Target, the bacteriocin immunity protein from Pediococcus: MGEFTMNEKYQQLSELIGKAFFEPEFKSDPKIQNTITTAATQLHNHEDYTKIAVELSLGITNLYLTQHKVATILKTIYDFVADDADATKLDLQTRRNLGILSGYVRSPLNSDKIW
Starting binder, an antibody Fv with heavy chain (HC) and light chain (LC): VH: EVQLVQSGAEVKKPGASVKVSCKASGYNVLNSLMYWVRQAPGQGLEWIGEIYFGNGKANFNEKFKSRATLTVDTSTSTAYLELSSLRSEDTAVYYCARNFNFAYWGQGTLVTVSS VL: DIQMTQSPSSLSASVGDRVTITCKASQNIDQGVAWFQQKPGKAPKGLIRSASSLQSGVPSRFSGSGSGTDFTLTISSLQPEDFATYYCQQNYYAPWTFGQGTKVEIK

This is the structural model for those sequences.
Amino acid sequence: MGEFTMNEKYQQLSELIGKAFFEPEFKSDPKIQNTITTAATQLHNHEDYTKIAVELSLGITNLYLTQHKVATILKTIYDFVADDADATKLDLQTRRNLGILSGYVRSPLNSDKIW
Amino acid sequence: EVQLVQSGAEVKKPGASVKVSCKASGYNVLNSLMYWVRQAPGQGLEWIGEIYFGNGKANFNEKFKSRATLTVDTSTSTAYLELSSLRSEDTAVYYCARNFNFAYWGQGTLVTVSS
Amino acid sequence: DIQMTQSPSSLSASVGDRVTITCKASQNIDQGVAWFQQKPGKAPKGLIRSASSLQSGVPSRFSGSGSGTDFTLTISSLQPEDFATYYCQQNYYAPWTFGQGTKVEIK
Repeated sequence: MGEFTMNEKYQQLSELIGKAFFEPEFKSDPKIQNTITTAATQLHNHEDYTKIAVELSLGITNLYLTQHKVATILKTIYDFVADDADATKLDLQTRRNLGILSGYVRSPLNSDKIW
Repeated sequence: EVQLVQSGAEVKKPGASVKVSCKASGYNVLNSLMYWVRQAPGQGLEWIGEIYFGNGKANFNEKFKSRATLTVDTSTSTAYLELSSLRSEDTAVYYCARNFNFAYWGQGTLVTVSS
Repeated sequence: DIQMTQSPSSLSASVGDRVTITCKASQNIDQGVAWFQQKPGKAPKGLIRSASSLQSGVPSRFSGSGSGTDFTLTISSLQPEDFATYYCQQNYYAPWTFGQGTKVEIK
């Protein structure tokens, strides 16, 4: 399978986001509701694709690492945007607002208590 | 081209620690998950844990949680697994792999624990 | 933890044969199954995700099916390069767990 053009990536991601709205986890988790709804709005408004990809990957990852489970459609979305989620293209303030760290980072001994 | 290049083989005595590195290239790591999996000689695969480069949040298989430390260095695009209090049953090839779909794997690092 | 039980543990087959490998989960995992191929001395290579979705670059002779607890990997016409060990993996709920493997050998 070859690489998608930017327009194809945008269209494909919009389709995946639409499917995510029908997942039971969407209705039961306010954090993922916010993540998916924000992405849908950004796609509708044709906002920067890289920023959408970074925020989706972060939101899905945080959900997964907190709940130890994530719906298949959300894993598909994460894997779809992973190569495009280049946070170095975001300004420093945006990265700070998203909690994206730089440098050497050690995982906490008890990840369930630290977010 | 995406590549995950791991550190070389290690020989350790029981009770020692080992630190295996996994350097990623060909993509931006900042918003990616890195999984760690091991395979004892002639045996199947066993998940150790994973870490998100962006914020250092990690999950662990409970079997390893008390002995495993996961770290990342975003400036060198490198993830690390440290396993302490080594036993002979920790002899295995240790792999890093990225994302939910495990599409990309490192070449493996053989860790031998023997007296 | 969710156990993944593969069968058979090994099989012998000839080039051109249809090969079927099954994997059973200890609880309902919807479609949260991946399949991997591993050749001696090499890292595993992803074949199938989400029970039935082919990974990029994987030949169409590979297919996956199943939902719930029972999953199947099928190779419709075995090729010389397909002699390897195959693993299923659940990625529905951590800890991720793998089947014991199925070694496919030349007859």

Residues were numbered sequentially along each chain. Every structure and every binding outcome described here was computed by a model; none was measured.

The site on the target was mostly helical, running from Val54 to Ala87, with a loop from Ile100 to Val105 beside it. It mixed apolar patches (Val54, Leu58, Leu65) with tyrosines (Tyr64, Tyr78) and charged residues (Lys75, Asp79, Asp83, Asp86). In the starting model, HC Phe100 sat among Tyr64, Val70, Lys75 and Tyr78, HC Arg98 formed a salt bridge with Asp83, and the LC covered the stretch around His68, Lys69 and Lys75.

The first design carried HC G54F and HC F100K. Gly54, in CDR-H2, had paired backbone to backbone with the target's Leu101, and Phe100, in CDR-H3, had filled the pocket described above. Judged against the starting antibody, the pair was predicted to confer diminished binding, so the start remained the current lead. The model could not place either new residue confidently. Lys100 probably suffered from losing the aromatic ring and bringing a positive charge near Lys75, though G54F may have contributed.

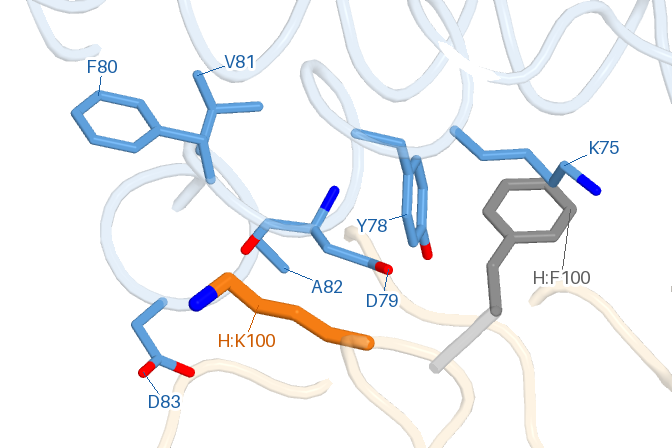
Close-up of HC F100K laid onto the earlier pose, with the target's Lys75, Tyr78 and Asp83 among the residues drawn; old side chain gray, new one orange, target blue. These views use one predicted model apiece and draw its polar contacts as dashes; some don't hold up in repeat predictions, and the text doesn't count them.

The second design combined HC N55I, HC N59Q and LC N91V. Asn55 had hydrogen-bonded to Asn62, Asn59 had packed on Leu65 and bonded to His68, and LC Asn91 had bonded to Lys75 through both backbone and side chain. These mutations seemed to hurt binding in the model, and were dropped. Ile55 now packed on Leu58, Gln59 kept only the His68 bond, and Val91 only its backbone bond. LC Arg49 gained a salt bridge with Asp79, while HC Leu33 lost Thr61. The likely cost was lost polar contact, since valine's side chain cannot hydrogen-bond to Lys75.

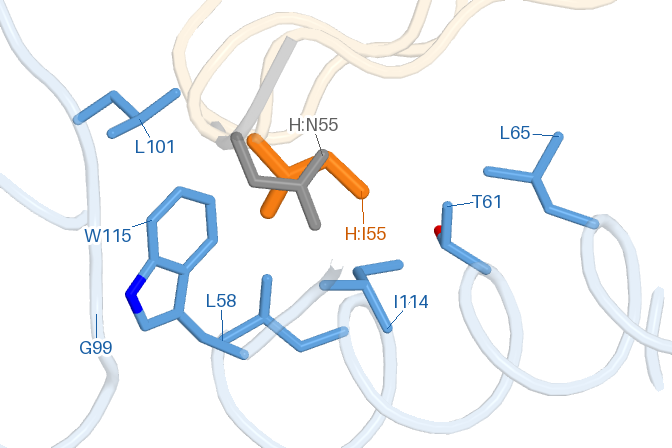
Close-up of HC N55I near the target's Leu58, Thr61 and Leu101.

Next came HC N28G with HC F100R. Asn28, in CDR-H1, had packed on Asp86; Phe100 still held its aromatic pocket. The predicted consequence for complex formation was a large loss, and neither mutation was kept. No reliable placement emerged for either residue. Arginine, like lysine before it, would have put a positive charge near Lys75 in place of a ring, but the share owed to Gly28 is unknown.

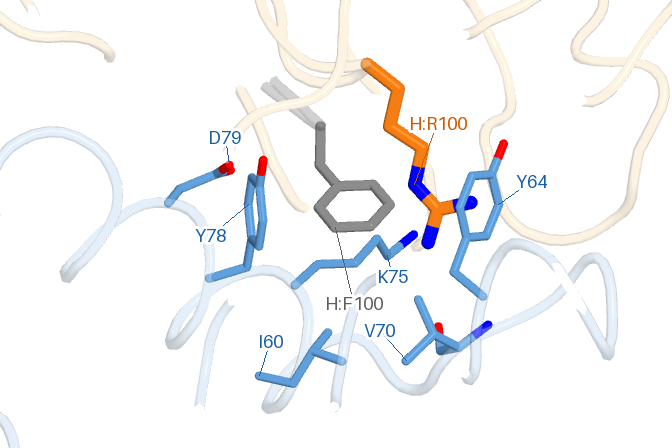
Close-up of HC F100R laid onto the earlier pose, with the target's Tyr64, Val70, Lys75 and Tyr78.

The following design paired HC N28S with HC Y104P. Asn28 again started from its packing on Asp86, while Tyr104, in CDR-H3, had no steady contact with the target. Against the starting antibody, the pair was predicted to confer improved binding, and both mutations were carried forward as the new lead. Ser28 kept its packing and added a hydrogen bond to Asp86, a plausible source of the gain. HC Ile51 picked up Ser107, and HC Leu33 lost its backbone bond to Tyr78. Pro104 still touched nothing steadily, so its contribution stayed unexplained.

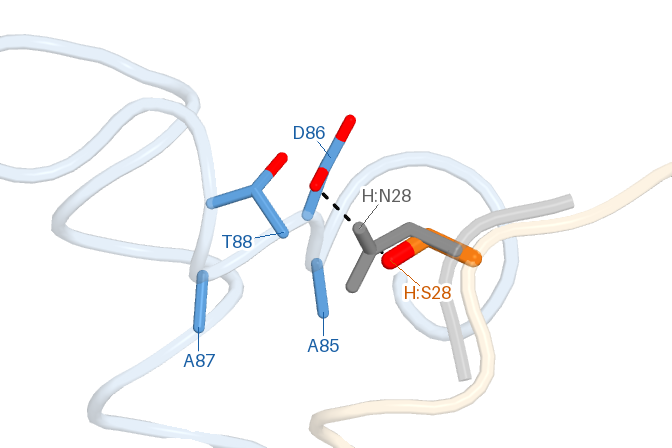
Close-up of HC N28S beside the target's Ala85, Asp86 and Ala87.

HC Y52W, HC G56E and LC G32A were then tried together. Tyr52, in CDR-H2, had packed on Leu58 and Thr61; Gly56 lay lightly against Val105 to Pro108, and LC Gly32, in CDR-L1, grazed Thr72. The set seemed to hurt binding badly in the model, and the lead stood. None of the three could be placed with confidence. All were larger than the residues they replaced, so crowding is a possible cause, but nothing separates them.

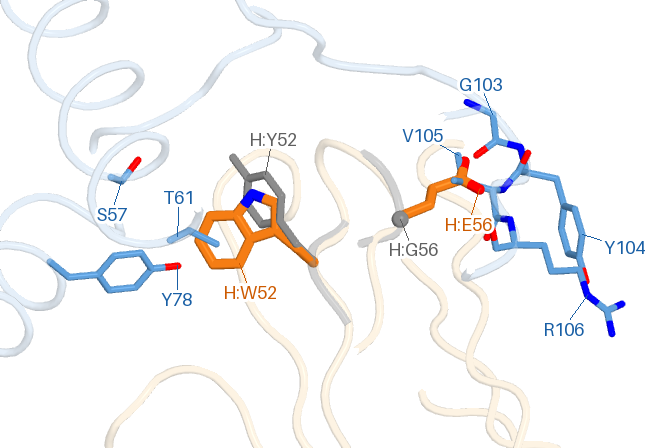
Close-up of HC Y52W and HC G56E laid onto the earlier pose, with the target's Thr61, Tyr104, Val105 and Arg106.

Another design changed HC L33D, HC N99Q and HC F100S. Leu33, in CDR-H1, had packed on Thr61 and Tyr64, Asn99 had packed on and hydrogen-bonded to Tyr78, and Phe100 had kept its four neighbors. The computed consequence for complex formation was a large loss, and all three were set aside. The model gave no trustworthy position for any of them. Two apolar side chains had become polar or charged, which probably stripped away much of the packing around Tyr64.

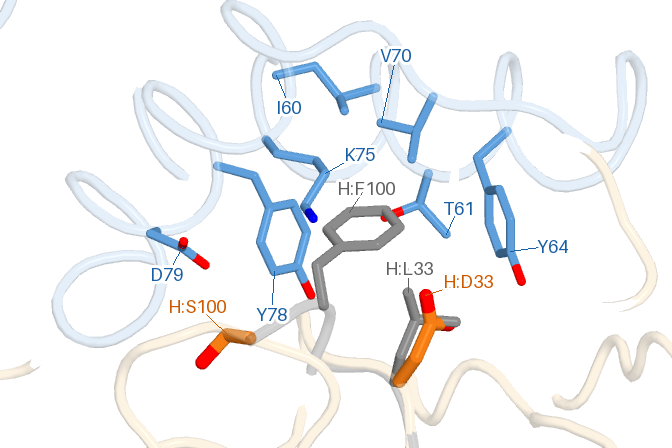
Close-up of HC L33D and HC F100S laid onto the earlier pose, with the target's Thr61, Tyr64, Lys75 and Tyr78.

HC S32W and HC N55M followed. Ser32 had only brushed Tyr78, and Asn55, in the lead, lay loosely near Asn62, Gly99, Leu101 and Val105. Judged against that lead, the pair was predicted to confer much weaker binding and went no further. Trp32 did pack on Tyr78 and Ala82, and new hydrogen bonds joined HC Asn101 to Asp79, LC Asp30 to Thr72 and LC Tyr92 to Glu25. Met55 stayed loose, HC Asn59 lost its contacts with Leu65, and HC Asn99 lost its bond to Tyr78. These changes do not account for so large a drop.

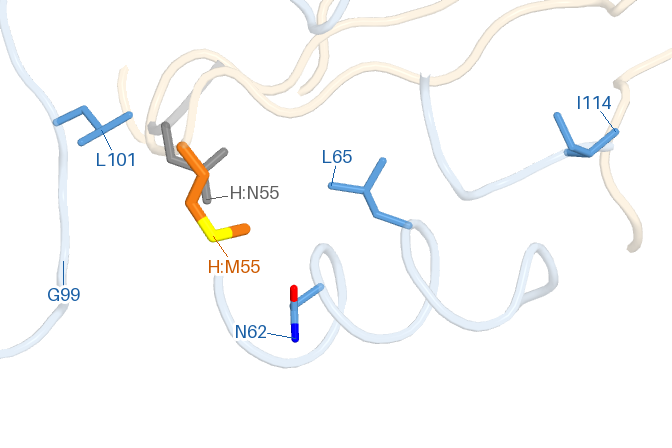
Close-up of HC N55M near the target's Asn62, Leu65 and Leu101.

HC N31S was tested with HC Y52K. Asn31 had packed on Val54 and Ala85, its side chain bonding to Ser57 and the backbone of Val54 and its own backbone to Tyr78; Tyr52 had packed on Leu58 and Thr61. The two mutations seemed to hurt binding in the model, and were not adopted. Ser31 packed on Leu58 and bonded to the backbone of Ala85. Lys52 bonded to Thr61, Asn62 and the backbone of Leu58, and packed on Leu65 as well. Extra hydrogen bonds evidently did not compensate, perhaps because lysine put a charge where a ring had packed.

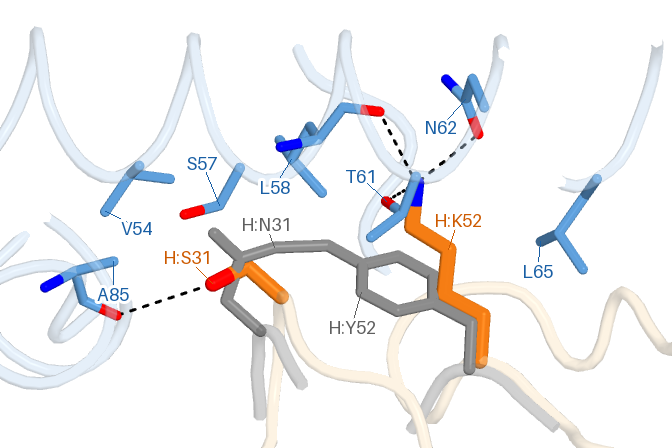
Close-up of HC N31S and HC Y52K with the target's Val54, Leu58, Thr61 and Ala85.

HC N55D and LC G32K came next, at two positions that had made only loose contact, Asn55 near Leu101 and Gly32 near Thr72. The modelled consequence for complex formation was a large loss, and the lead was retained. Neither residue settled into a dependable pose. Each mutation introduced a charge beside uncharged neighbors, which may have been the problem.

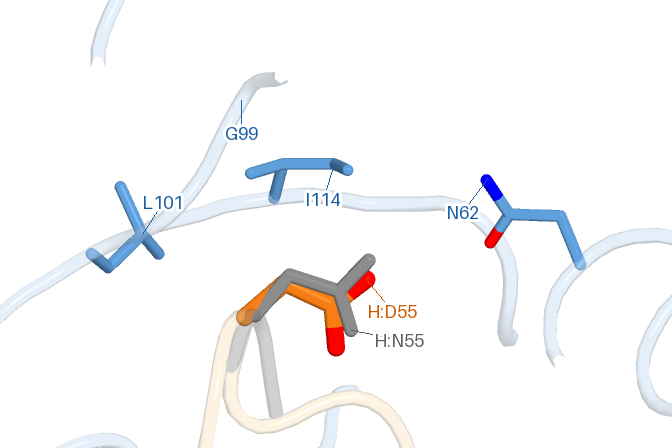
Close-up of HC N55D laid onto the earlier pose, with the target's Asn62, Gly99 and Leu101.

A design with HC E50D, LC G32D and LC R49K followed. Glu50 had hydrogen-bonded to Tyr64 and packed on it and Leu65; LC Gly32 and LC Arg49 had made only slight contact, the latter with Thr76 and Asp79. Against the lead, the set was predicted to confer essentially no change in binding, so it was not carried forward. Asp50 kept Tyr64 but lost Leu65. Asp32 bonded to Thr72 and formed a salt bridge with Lys75, and Lys49 formed one with Asp79, while HC Asn59 lost its bond to the backbone of Leu65. The gains and losses may simply have offset each other.

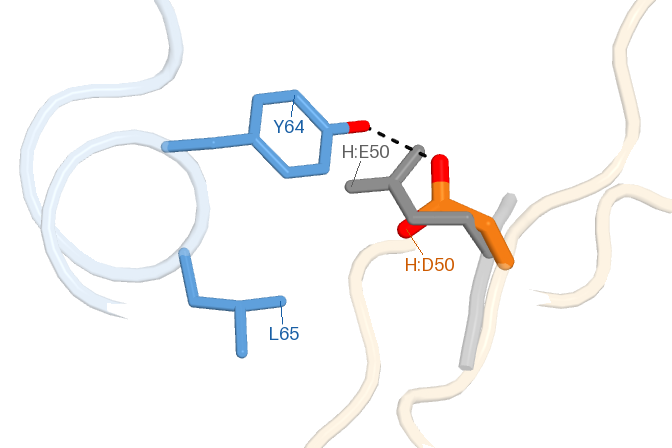
Close-up of HC E50D against the target's Tyr64 and Leu65.

HC F100W and LC N91D were introduced together, the first in the aromatic pocket and the second where Asn91 had hydrogen-bonded to Lys75. In the model they seemed not to matter for binding, and the lead stayed as it was. Trp100 kept all of Phe100's contacts and added Ile60; Asp91 gained a salt bridge with Lys75 and a backbone bond to it. HC Ile51 lost Ser107. Both replacements preserved suitable chemistry, an aromatic ring in one case and a partner for lysine in the other.

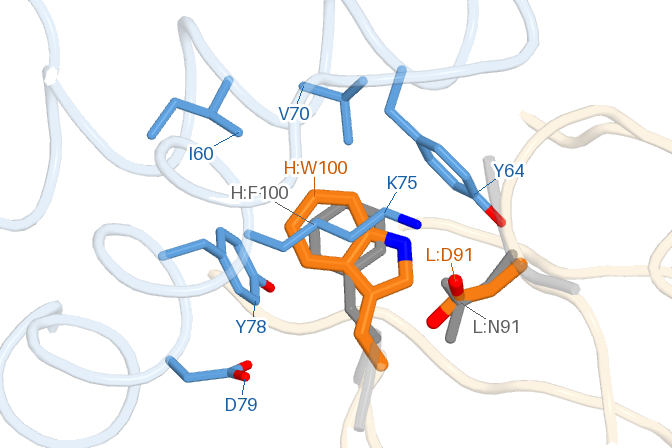
Close-up of HC F100W and LC N91D with the target's Ile60, Tyr64, Lys75 and Tyr78.

HC N31R was combined with LC Y92D. Asn31 still had its hydrogen bonds and its packing on Val54 and Ala85, and LC Tyr92, in CDR-L3, lay loosely near Lys69. The expected consequence for complex formation was a loss, and both were discarded. Arg31 packed on Val54, Ser57, Ala85 and Ile100 but kept only the backbone bond to Tyr78; Asp92 formed a salt bridge with Lys69. HC Leu33 exchanged Thr61 for Tyr78, HC Phe100 gained a backbone bond to Asp79, and HC Ile51 lost Ser107. A charged arginine among largely apolar neighbors is a plausible cause, though Y92D was not isolated.

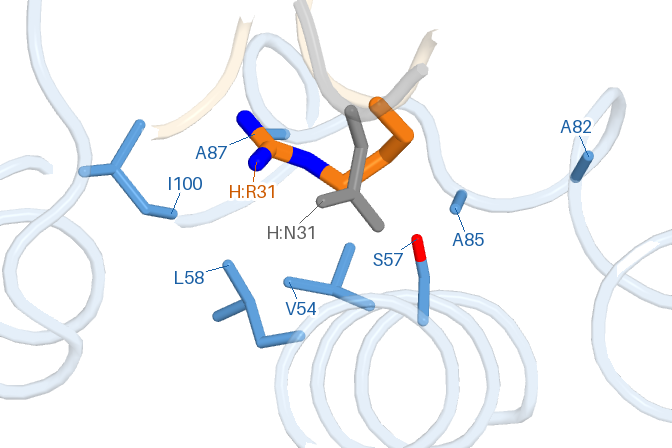
Close-up of HC N31R with the target's Val54, Ser57, Ala85 and Ile100.

HC N59T and HC R98L were made together. Asn59 had packed on Leu65 and bonded to its backbone; Arg98, in CDR-H3, had held the salt bridge with Asp83. Judged against the lead, they were predicted to confer strongly diminished binding, and were rejected. Thr59 packed on His68 instead, and Leu98 found no steady contact. HC Asn31 also lost its grip on Val54, and HC Ile51 lost Ser107. Leucine cannot pair with Asp83's charge, which probably mattered.

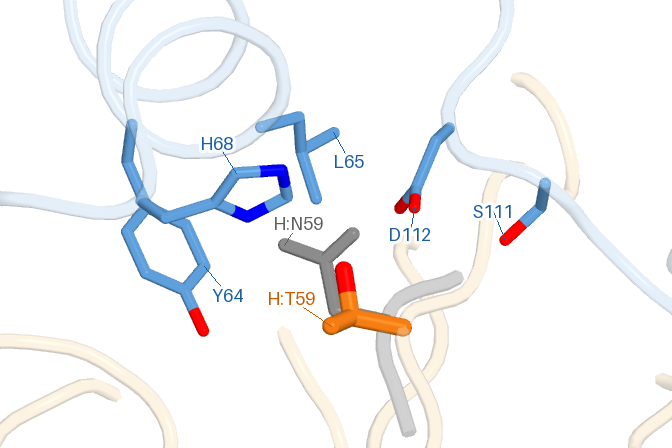
Close-up of HC N59T near the target's Leu65, His68 and Ser111.

HC L33Y, HC A58D and LC N91P formed the next set. Leu33 had packed on Thr61 and Tyr64, Ala58 had grazed Leu65, Ser107 and Ser111, and LC Asn91 had bonded to Lys75. Together they seemed to hurt binding severely in the model, leaving the lead in place. All three residues lacked a confident position. Added bulk at 33, a new charge at 58 and the loss of a polar side chain at 91 are all candidates.

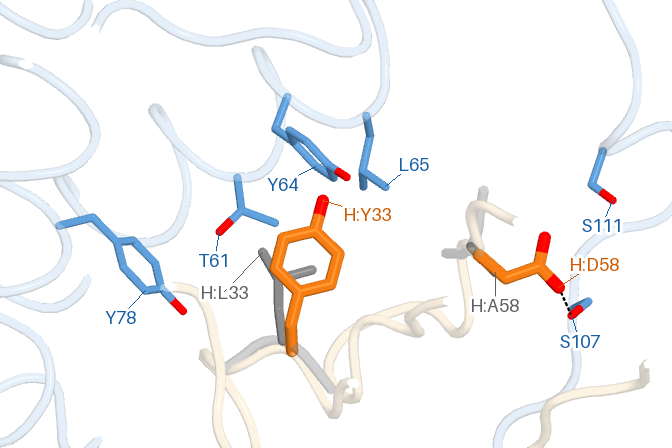
Close-up of HC L33Y and HC A58D laid onto the earlier pose, with the target's Thr61, Tyr64 and Ser111.

On the light chain, S50T and A94L were tried. Ser50 had grazed Thr72 and Thr76, while Ala94 had packed on His68 and paired with it backbone to backbone. The predicted consequence for complex formation was no real difference, so neither was carried forward. Thr50 packed on Thr72, Leu94 added Tyr64 to its existing contacts, and LC Asp30 bonded to Thr72. The extra packing at this edge apparently added little.

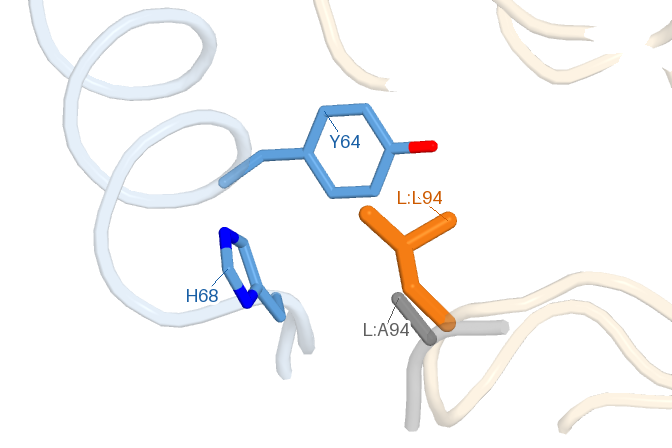
Close-up of LC A94L with the target's Tyr64 and His68.

HC N31L, HC L33I and LC Q31E were then combined. Asn31 had relied on hydrogen bonds as well as packing, Leu33 had packed on Thr61 and Tyr64, and LC Gln31 had only grazed Thr72. Against the lead, the set was predicted to confer much improved binding, and all three mutations were carried forward. The pose shifted. Leu31 packed on Val54, Ser57 and Leu58 and kept its backbone bond to Tyr78; Ile33 kept Tyr64 and gained a backbone bond to Tyr78. HC Leu30 left Ala87 for Gly103, Tyr104 and Val105. HC Ser28 lost its bond to Asp86 and HC Ile51 its contact with Ser107, while LC Glu31 still only grazed Thr72. An apolar side chain at 31 probably suited Val54 and Leu58 better, but the three were never separated.

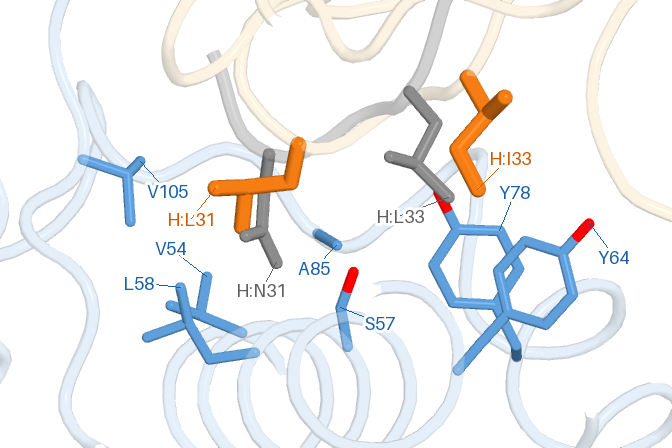
Close-up of HC N31L and HC L33I with the target's Val54, Leu58, Tyr64 and Tyr78.

From this new lead, HC N101Y was joined with LC Y93F. Asn101 had packed on Asp79 and bonded to it through its backbone; LC Tyr93 had packed on His68 and Lys69. The pair seemed to hurt binding in the model, and was not kept. Tyr101 added Lys75 to its contacts, but Phe93 barely reached Lys69, and LC Arg49 lost its salt bridge with Asp79 and its packing there and on Thr76. Losing that charge pair may explain the decline.

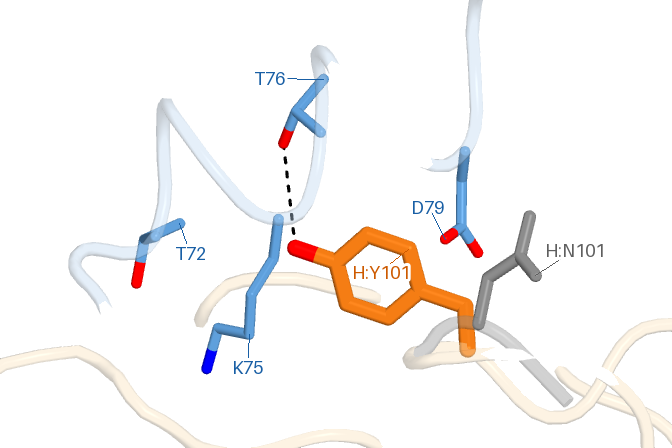
Close-up of HC N101Y with the target's Lys75, Thr76 and Asp79.

HC L30Q and HC Y52F were paired next. Leu30 had packed on Gly103, Tyr104 and Val105, and Tyr52 on Thr61 and Leu65. The computed consequence for complex formation was a large loss, and the lead held. Gln30 only grazed Ala87 and Ile100 and their neighbors, whereas Phe52 kept its contacts and added Leu58. HC Ser28 regained its bond to Asp86, HC Lys57 packed on Leu65, and HC Leu70 paired with Ser107, but HC Gly54 lost its backbone pairing with Val105 and LC Arg49 lost Thr76. The polar glutamine's loss of apolar packing is the likelier cause, though not an isolated one.

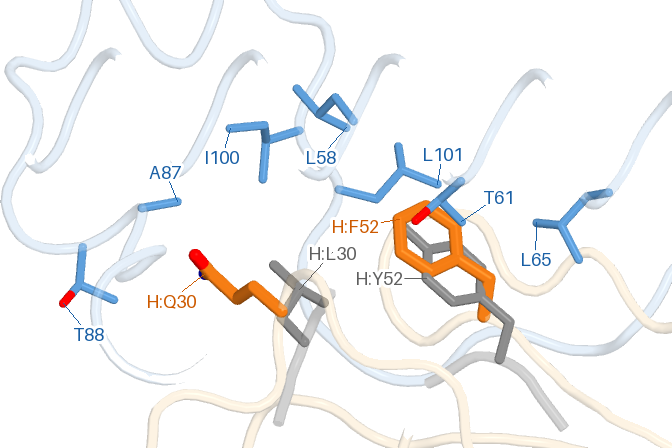
Close-up of HC L30Q and HC Y52F with the target's Leu58, Thr61, Leu65 and Ile100.

The overall best design was therefore the lead carrying HC N28S, N31L, L33I and Y104P with LC Q31E. It was predicted to bind far better than the starting antibody, with a confidently modelled interface.

Final design, HC and LC: VH: EVQLVQSGAEVKKPGASVKVSCKASGYSVLLSIMYWVRQAPGQGLEWIGEIYFGNGKANFNEKFKSRATLTVDTSTSTAYLELSSLRSEDTAVYYCARNFNFAPWGQGTLVTVSS VL: DIQMTQSPSSLSASVGDRVTITCKASQNIDEGVAWFQQKPGKAPKGLIRSASSLQSGVPSRFSGSGSGTDFTLTISSLQPEDFATYYCQQNYYAPWTFGQGTKVEIK

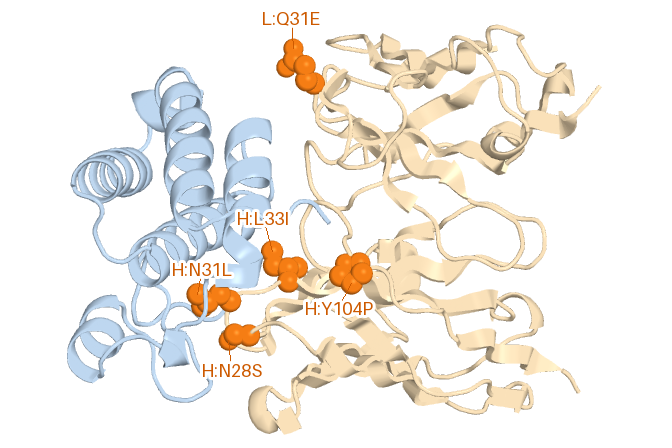
The whole final complex, target pale blue and binder pale orange, with the side chains that differ from the start as orange spheres.

For this target, the predictions favored an apolar CDR-H1 set against a CDR-H3 that combined a ring with a charge. At HC 31, leucine against Val54 and Leu58 was in the best set, while serine and arginine appeared in weaker ones. HC 33 favored leucine or isoleucine near Tyr64; aspartate and tyrosine both came in sets that lost heavily. HC 30 appeared to need an apolar side chain against Val105. HC 100 favored a large aromatic: tryptophan matched phenylalanine, whereas lysine, arginine and serine all accompanied losses. HC Arg98 was best left to pair with Asp83.

Elsewhere, an acid at HC 50 served Tyr64, as either glutamate or aspartate. HC Tyr52 and HC Asn55 were best left alone, since every replacement tried came in a losing set, though never by itself. On the light chain, a positive charge at 49 suited Asp79, and asparagine or aspartate at 91 suited Lys75, while valine and proline there accompanied losses. LC 50 and 94 tolerated slightly larger side chains without benefit. The main things to avoid were positive charge or small polar groups in the HC 100 pocket, polar replacements at HC 30, and the assumption that more contacts mean stronger predicted binding. Most of these mutations were tested in company, so single changes at HC 31, 33 and 98 would be the most informative next step.